Reshaping a nanobody against a DUF493 protein

The target's sequence ends in an isoleucine, a branched, greasy residue on a strand, and the starting nanobody gathers several side chains around it. The target is a DUF493 domain-containing protein from Fibrobacter sp. Every structure and outcome here comes from computation, and no affinity has been measured.

Target: MTQQKKAQITYPCNWTYKIIGLNKKSMIDASQAILNHHSYSLKDSNSSKSGKYISLEINLIVQNEEQRNNIYKEFVQHESIKMVI

Starting nanobody: QVQLQESGGGLVQAGGSLRLSCAASGRTSGTIQFGWFRQAPGKEREFVAAIGRNRDITYDADSVKGRFAISRDNAKNTVYLQMNSLKPEDTAVYYCAAETPDTYGFGGGDEAYWGQGTQVTVSS

The two are predicted to dock like this:
């Protein structure tokens, strides 16, 4: 039987959001607004030469599931972010 | 609750092509995005491609860029992965995944909906 991965996450933990959009500057601005005063790293993983989409990886330590989910939700809702993986 | 069933896997020679299908059923109208992931023996599951609610928004992993293409047919509630120029390194079980407003990403495991997988084996 497939185990539920949600039950296996121990907090605090290191978490990565991959955000996809059309404009790097606006996506960086969105990350700063959403992660307000959090310590995070940002990595440009733009090896998508043929694509019109830009990919950024956002890494930070999340303190609990609620924080992790709230950050995901804010990225998904932000107009500069077209997809969160 | 969304149910996903993959099909179309098989054995193919390097350089060949396969098209995977993922039939979605249940409460599919709320799905935010679909994705394909793969897991080779002894490796962690890795992202392959994703397609958003707007079917024009797609993103492919670097390892498959230019060779694989994700698409969807909303009338059939089916997501596809066209796999061209296959390499032995593409050998894996391929999984379809779906996100809804109640899920918080593919990486959260059981918060996304997953299919049971379809095996793709690429021989040299």
């Amino acid at each position: 039987m497939t185990q539920q991965k949600k039950a296996q996450i121990t907090y605090p933990c290191n978490w990565t959001y991959k955000i996809i959009g059309l404009n790097k500057k606006s996506m960086i601005d969105a990350s700063q607004a959403i992660l307000n005063h959090h310590s995070y790293s940002l990595k440009d993983s733009n090896s998508s030469k043929s694509g019109k989409y830009i990919s950024l990886e956002i890494n930070l330590i999340v303190q609990n599931e609620e924080q992790r989910n709230n950050i995901y939700k804010e990225f998904v809702q932000h107009e500069s972010i077209k997809m969160v993986i | 609750q969304v149910q996903l069933q993959e099909s179309g896997g098989g054995l193919v020679q390097a350089g060949g092509s396969l098209r995977l299908s993922c039939a979605a059923s249940g409460r599919t109208s709320g799905t935010i995005q679909f994705g394909w992931f793969r897991q080779a023996p002894g490796k962690e599951r890795e992202f392959v491609a994703a397609i958003g609610r707007n079917r024009d928004i797609t993103y492919d992993a670097d390892s498959v860029k230019g060779r694989f293409a994700i698409s969807r047919d909303n009338a059939k509630n089916t997501v596809y992965l066209q796999m061209n120029s296959l390499k032995p390194e593409d050998t894996a079980v391929y999984y379809c995944a779906a996100e809804t407003p109640d899920t918080y990403g593919f990486g959260g495991g059981d918060e996304a909906y997953w299919g049971q997988g379809t095996q793709v084996t690429v021989s040299s």

Numbering runs sequentially along each chain, without an antibody scheme. That isoleucine is Ile85, and it meets the binder's Phe47, Ala50 and Tyr59. The binder's CDR3 loop reaches a target helix carrying Arg68, Asn69 and Tyr72. Each trial modifies the current lead, initially the starting nanobody. Replaced residues are always the binder's, and the residues they touch are the target's.

Trial 1. Will I57L, F106V and G108S let the binder engage the target more strongly? Ile57 in CDR2 packs against Tyr53, Lys82 and Met83. In CDR3, Phe106 grazes Ile85, and Gly108 grazes Trp15 and Arg68. Prediction: no, less strongly. Leu57 keeps the same partners and Ser108 meets Trp15, but Val106 only brushes Tyr72. The binder shifts and its Tyr59 stops packing on Ser55, which may outweigh the new contact.

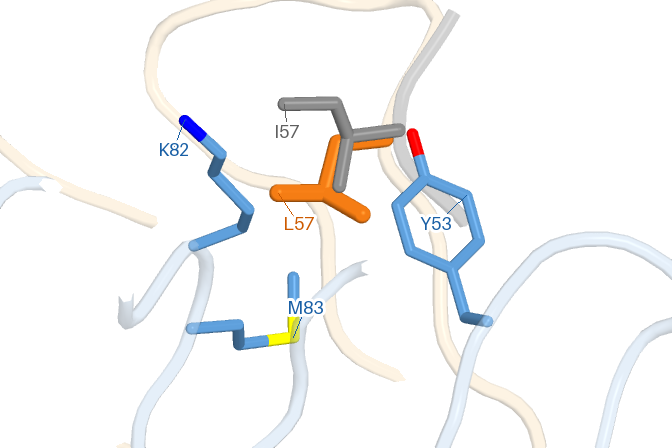
I57L beside target Tyr53, Lys82 and Met83, with the old side chain gray, the new one orange and target residues blue. Each close-up shows one of several predicted models, with close polar atoms joined by dashes; the description keeps to bonds found in a majority of the models.

Trial 2. How would Y104R, G107D and G109A, all in CDR3, change the interaction? Tyr104 lies against Asn69 and Tyr72, Gly107 skims Trp15, and Gly109 has no stable partner. Prediction: they would weaken it. Arg104 forms a salt bridge with Glu65, but gives up Tyr72 and approaches the positive Arg68, probably a poor exchange. Asp107 and Ala109 make only glancing contacts.

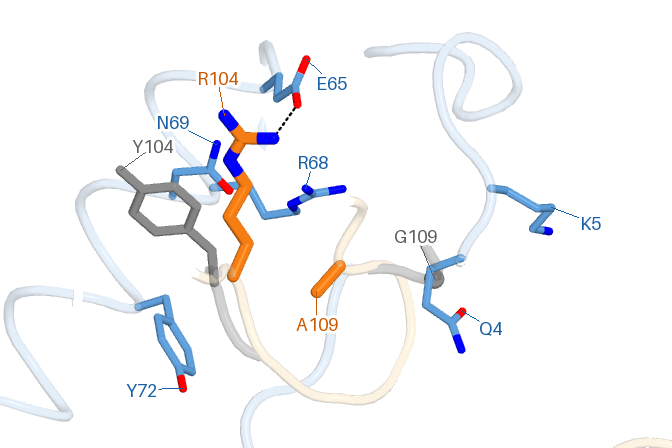
Y104R and G109A with target Gln4, Glu65, Arg68, Asn69 and Tyr72.

Trial 3. Keep, cut or indifferent on I57V and Y104L? Ile57 covers Tyr53, Lys82 and Met83, while Tyr104 rests on the helix. Prediction: cut; modelled binding worsens. The shorter Val57 retains only Tyr53. Leu104 reaches Asn69, Tyr72 and Lys73, so the cost could lie in lost reach at 57 or lost aromatic character at 104.

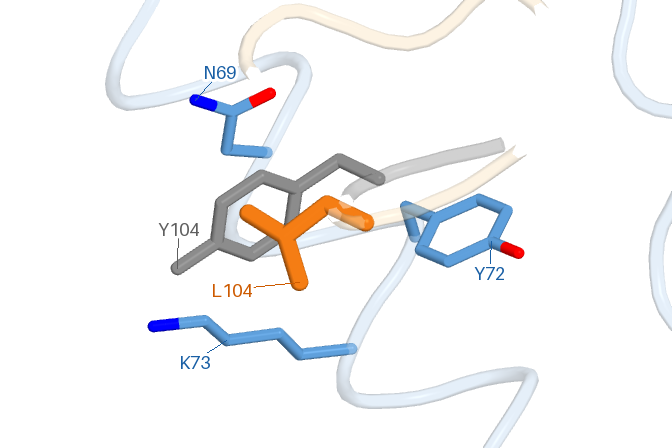
Y104L near target Asn69, Tyr72 and Lys73.

Trial 4. Will T58S, F106Y and D110S tighten the grip? Thr58 in CDR2 brushes Tyr53 and Met83, Phe106 grazes Ile85, and Asp110 in CDR3 leans on Lys6. Prediction: no, they loosen it. The variant has no reliable placement on the target, so contacts cannot explain the result.

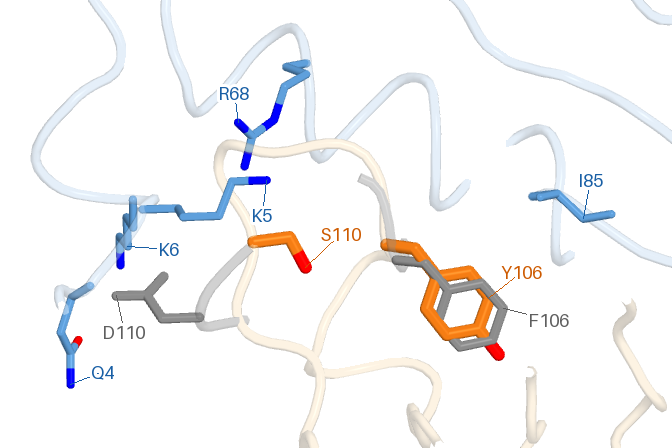
D110S and F106Y overlaid on the earlier pose, with target Lys6, Arg68 and Ile85.

Trial 5. What would I57V, Y104E and G108W do to the interaction? Ile57 and Tyr104 both pack against the target, while Gly108 sits lightly by Trp15 and Arg68. Prediction: they would weaken it greatly. No dependable complex emerges. Trading a ring for a charge and glycine for the bulkiest side chain are both plausible causes.

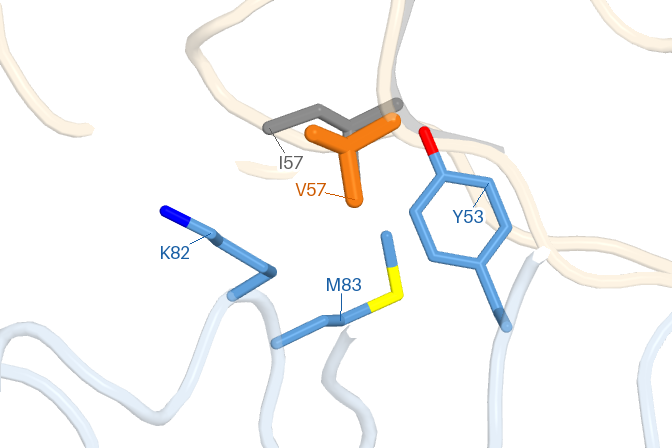
I57V with target Tyr53, Lys82 and Met83.

Trial 6. What is the call on Y59S and G108E? Tyr59 in CDR2 spans Ile20, Ser55 and Ile85 and hydrogen-bonds to Ser55. Gly108 just reaches Trp15 and Arg68. Prediction: cut; expected binding drops. Ser59 finds a hydrogen bond to Lys18, but probably cannot make up for a ring covering two isoleucines. Glu108 makes only faint contacts, with no salt bridge to Arg68.

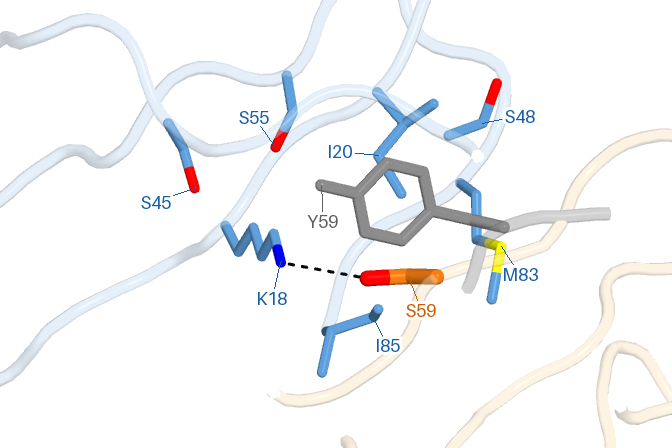
Y59S among target Lys18, Ile20, Ser55 and Ile85.

Trial 7. Will E99L and G107Y make the binder hold more strongly? Glu99 in CDR3 hydrogen-bonds to Tyr72, and Gly107 skims Trp15. Prediction: yes, more strongly. Leu99 merely brushes Tyr72 and Val84, but Tyr107 packs on Ile85. The binder's Phe106 now joins it there, its Gln33 meets Met83, and its Pro101 backbone bonds to Lys73. Better burial of the greasy strand likely helps. Both replacements enter the current lead.

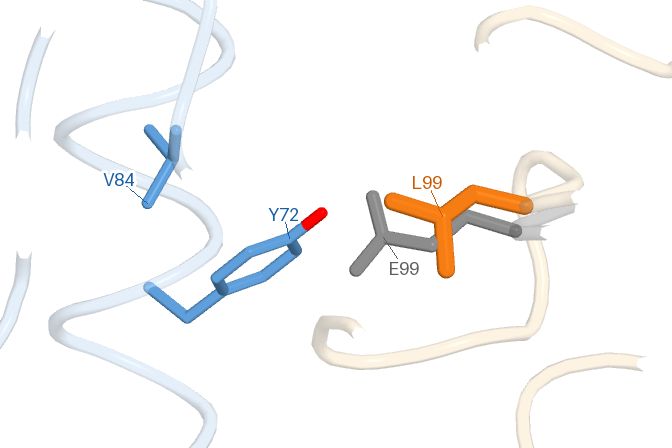
E99L beside target Tyr72 and Val84.

Trial 8. How would I32Y, G52L and T58S affect the interaction? Ile32 in CDR1 has no lasting contact. In CDR2, Gly52 grazes Met83, and Thr58 grazes Tyr53 and Met83. Prediction: they would strengthen it. Tyr32 hydrogen-bonds to Tyr72, Leu52 packs on Met83, and Ser58 behaves much like threonine. These gains apparently outweigh contacts lost by the binder's Ala50, Asp56 and Ile57. All three replacements carry forward.

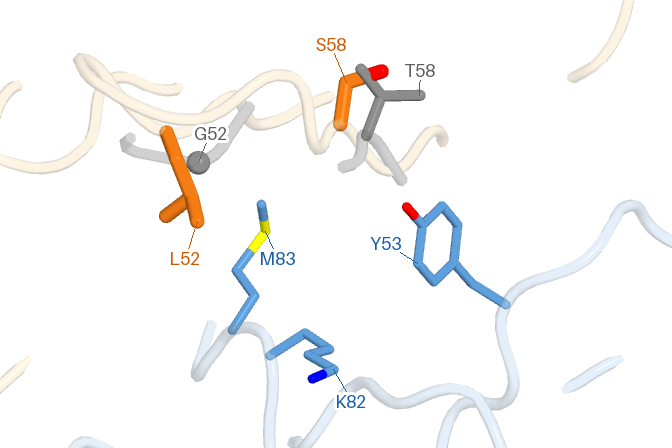
T58S and G52L near target Tyr53, Lys82 and Met83.

Trial 9. Keep, cut or indifferent on Y32I and L52M? Tyr32 bonds to Tyr72, and Leu52 rests on Met83. Prediction: indifferent; computed binding is about flat. Ile32 loses the bond, Met52 still covers Met83, and the binder's Ala50 regains Ile85. The bond therefore looks dispensable, although the other changes could mask its loss. The current lead stays.

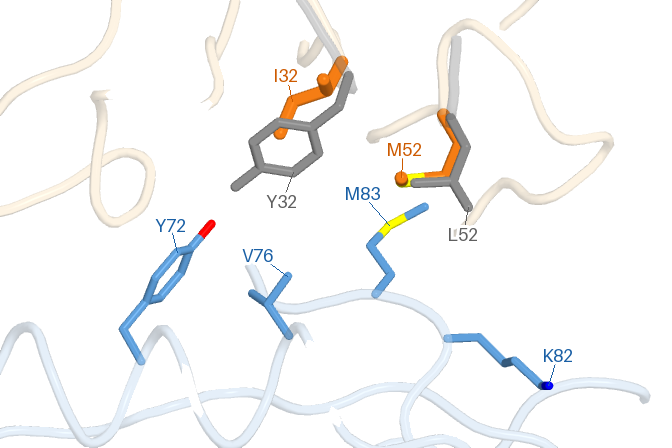
L52M and Y32I with target Tyr72, Val76, Lys82 and Met83.

Trial 10. Will Y104R and D110P strengthen engagement? Tyr104 now covers Asn69, Tyr72 and Lys73. Asp110 lies against Lys5 and Lys6 and bonds to the Lys6 backbone. Prediction: no, they weaken it sharply. The model cannot place this binder with confidence. Arginine may be unwelcome near the helix's positive residues, and proline may constrain the loop.

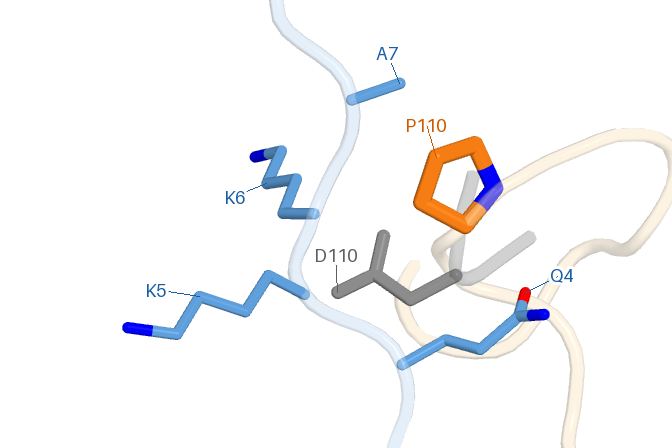
D110P overlaid on the earlier pose, with target Gln4, Lys5, Lys6 and Ala7.

Trial 11. How would G105S, Y107T and D110E alter the interaction? Gly105 in CDR3 brushes Tyr72, Tyr107 packs on Ile85, and Asp110 holds Lys5 and Lys6. Prediction: they would weaken it substantially. Ser105 still brushes Tyr72, but Thr107 only grazes Trp15, and Glu110 loses the backbone bond. Two firm contacts become faint together, which likely explains the fall.

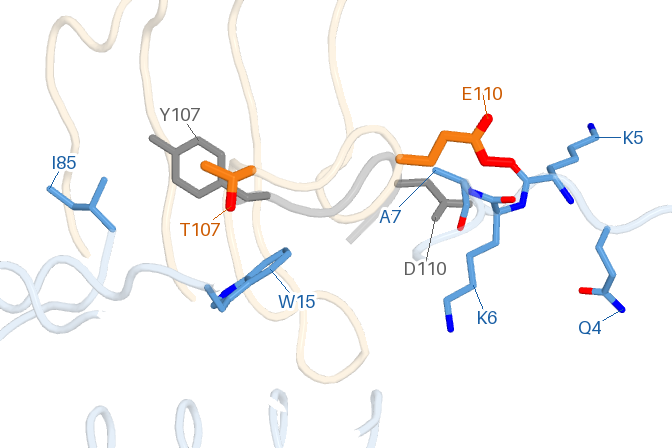
D110E and Y107T with target Lys5, Lys6, Trp15 and Ile85.

Trial 12. What is the call on P101N, T103S and D110S, all in CDR3? Pro101 by now has no steady partner, Thr103 skims Tyr72, and Asp110 holds the two lysines. Prediction: keep; modelled binding improves. Asn101 and Ser103 add no contacts, while Ser110 hydrogen-bonds to Arg68 and the binder's Tyr107 leaves Ile85. The loop may have settled differently. All three join the current lead, though D110S also appeared in the losing trial 4, so its value may depend on context.

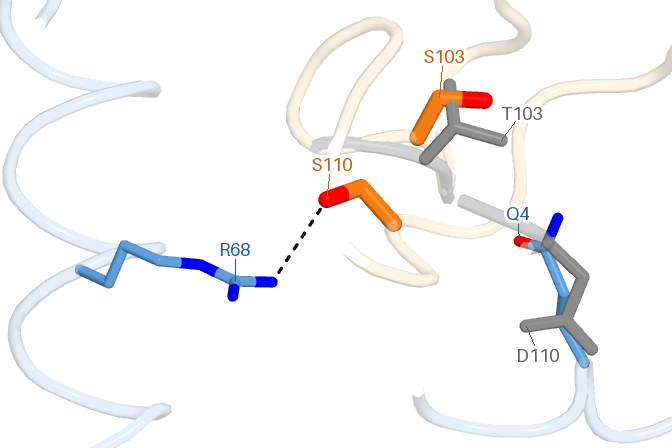
D110S and T103S with target Gln4 and Arg68, the earlier binder overlaid on the variant's pose.

Trial 13. Will L52G, Y104R and G109A give stronger engagement? Leu52 covers Met83, Tyr104 covers the helix, and Gly109 brushes Lys6 and Ala7. Prediction: no, far weaker. No trustworthy pose is found. Removing packing side chains from both strand and helix is a likely cause.

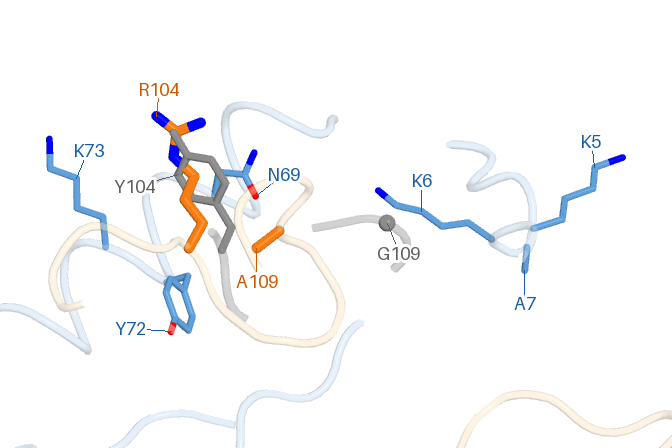
Y104R and G109A near target Lys6, Ala7, Asn69, Tyr72 and Lys73.

Trial 14. How would Y59S, L99R and G108D change the interaction? Tyr59 packs on Ile20, Tyr53, Ser55 and Ile85. Leu99 grazes Tyr72, and Gly108's backbone bonds to Arg68. Prediction: they would weaken it greatly. Arg99 bonds to Tyr72 and the Val84 backbone, and Ser59 bonds to Lys18. But Ser59 packs only on Ile20, Asp108 loses Arg68, and the binder shifts. The new hydrogen bonds seem not to repay those losses.

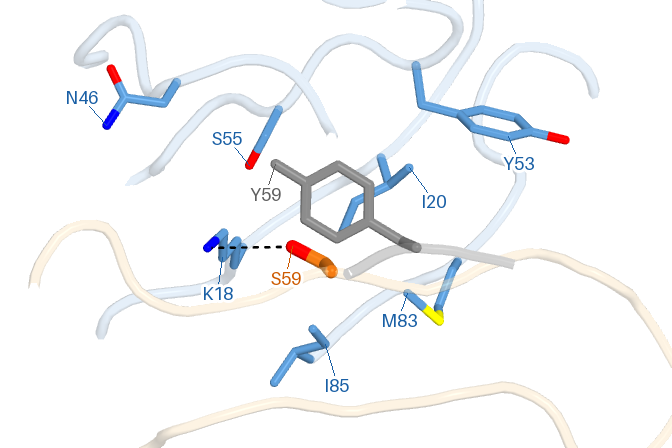
Y59S with target Lys18, Ile20, Tyr53, Ser55 and Ile85.

Trial 15. Keep, cut or indifferent on L99R, Y104T and G109D? Leu99 skims Tyr72, Tyr104 spans three helix residues, and Gly109 brushes Lys6 and Ala7. Prediction: cut; expected binding falls steeply. Arg99 makes the same bonds as before. Thr104 packs only on Asn69, though its backbone bonds to Tyr72, and Asp109 finds no partner. The pose again shifts and the binder's Tyr32 loses Tyr72, suggesting that arginine displaces its neighbours.

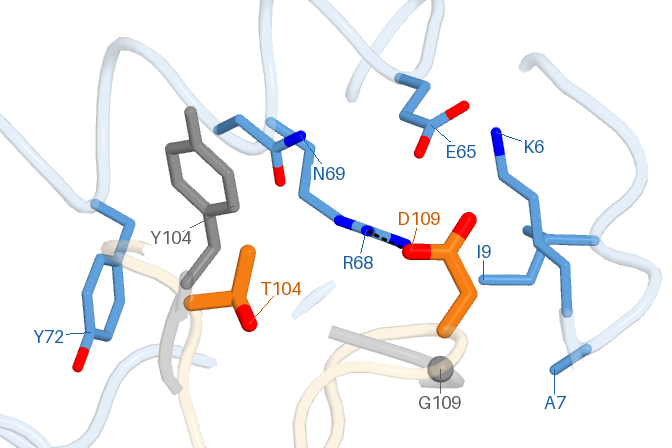
Y104T and G109D with target Lys6, Ala7, Asn69 and Tyr72.

Trial 16. Will L52F and D102Y let the binder engage more strongly? Leu52 sits on Met83, while Asp102 in CDR3 has no stable contact. Prediction: no, much less strongly. Phe52 reaches Lys82 as well as Met83, and Tyr102 stays unengaged. However, the binder's Gln33 loses both Met83 and its bond to the Val84 backbone, and its Gly108 loses Arg68. The ring may be too bulky here.

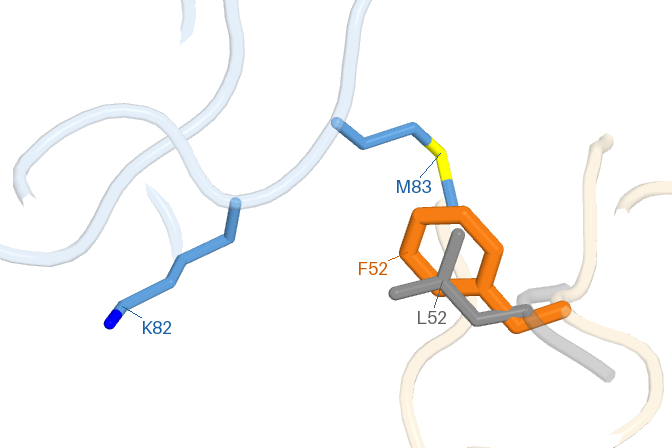
L52F beside target Lys82 and Met83.

Trial 17. What would Y107W, G108A and S110T do to the interaction? Tyr107 now packs on Trp15, while Ser110 and the Gly108 backbone bond to Arg68. Prediction: they likely wouldn't change it. Trp107 and Ala108 make light contacts and both Arg68 bonds disappear, but Thr110 packs on Trp15, perhaps compensating. The current lead is retained.

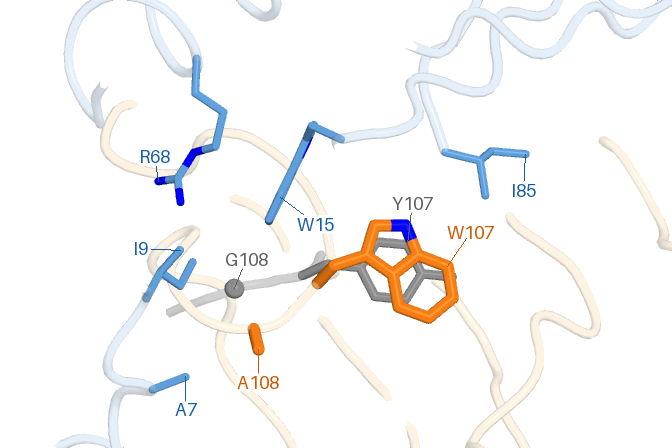
G108A and Y107W with target Trp15, Arg68 and Ile85.

Trial 18. What is the call on R55K, S103D and E111D? Arg55 in CDR2 sits near the like-charged Lys82, Ser103 grazes Tyr72, and Glu111 in CDR3 no longer has a steady partner. Prediction: cut; computed binding worsens. Lys55 avoids the repulsion, Asp103 still grazes Tyr72, and Asp111 remains unengaged. These contacts do not account for the decline.

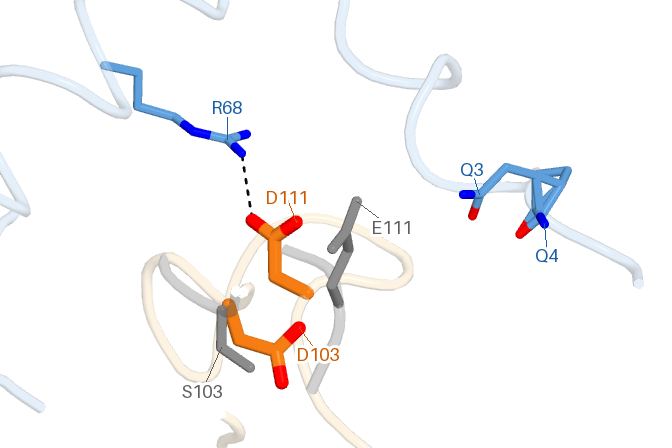
E111D and S103D with target Gln3, Gln4 and Arg68.

The best design is the one from trial 12, carrying I32Y, G52L, T58S, E99L, P101N, T103S, G107Y and D110S. It is predicted to bind far better than the start, with a confidently modelled interface.

Final nanobody: QVQLQESGGGLVQAGGSLRLSCAASGRTSGTYQFGWFRQAPGKEREFVAAILRNRDISYDADSVKGRFAISRDNAKNTVYLQMNSLKPEDTAVYYCAALTNDSYGFYGGSEAYWGQGTQVTVSS

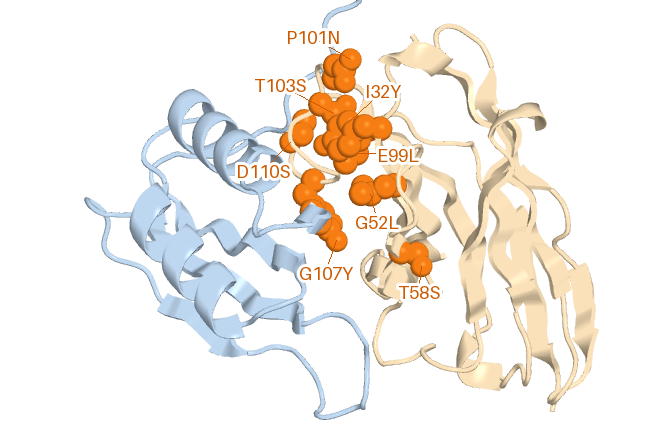
The final complex, with the target pale blue, the binder pale orange and side chains that differ from the start as orange spheres.

What does this target want? The predictions favor hydrophobic cover for its strands. The binder's Phe47, Tyr59 and Phe106 surround Ile85, and Tyr59 also covers Ile20. Met83 suits a medium-sized, flexible side chain at binder position 52, either leucine or methionine. Beside it, the binder's Ile57 packs on Tyr53 and Lys82, and its Gln33 bonds to the Val84 backbone.

On the target's helix, the predictions favor tyrosine at binder position 104, since every variant replacing it fares worse. Elsewhere in CDR3 they favor leucine at 99, an aromatic ring at 107 near Trp15, glycine or alanine at 108, and serine or threonine at 110 near Arg68 and Trp15.

They argue against shrinking the binder's Tyr59, putting phenylalanine at 52 or arginine at 99, and adding charge at 104 or 108. Every trial combines replacements, so these preferences are inferences, but new polar contacts repeatedly fail to make up for lost packing.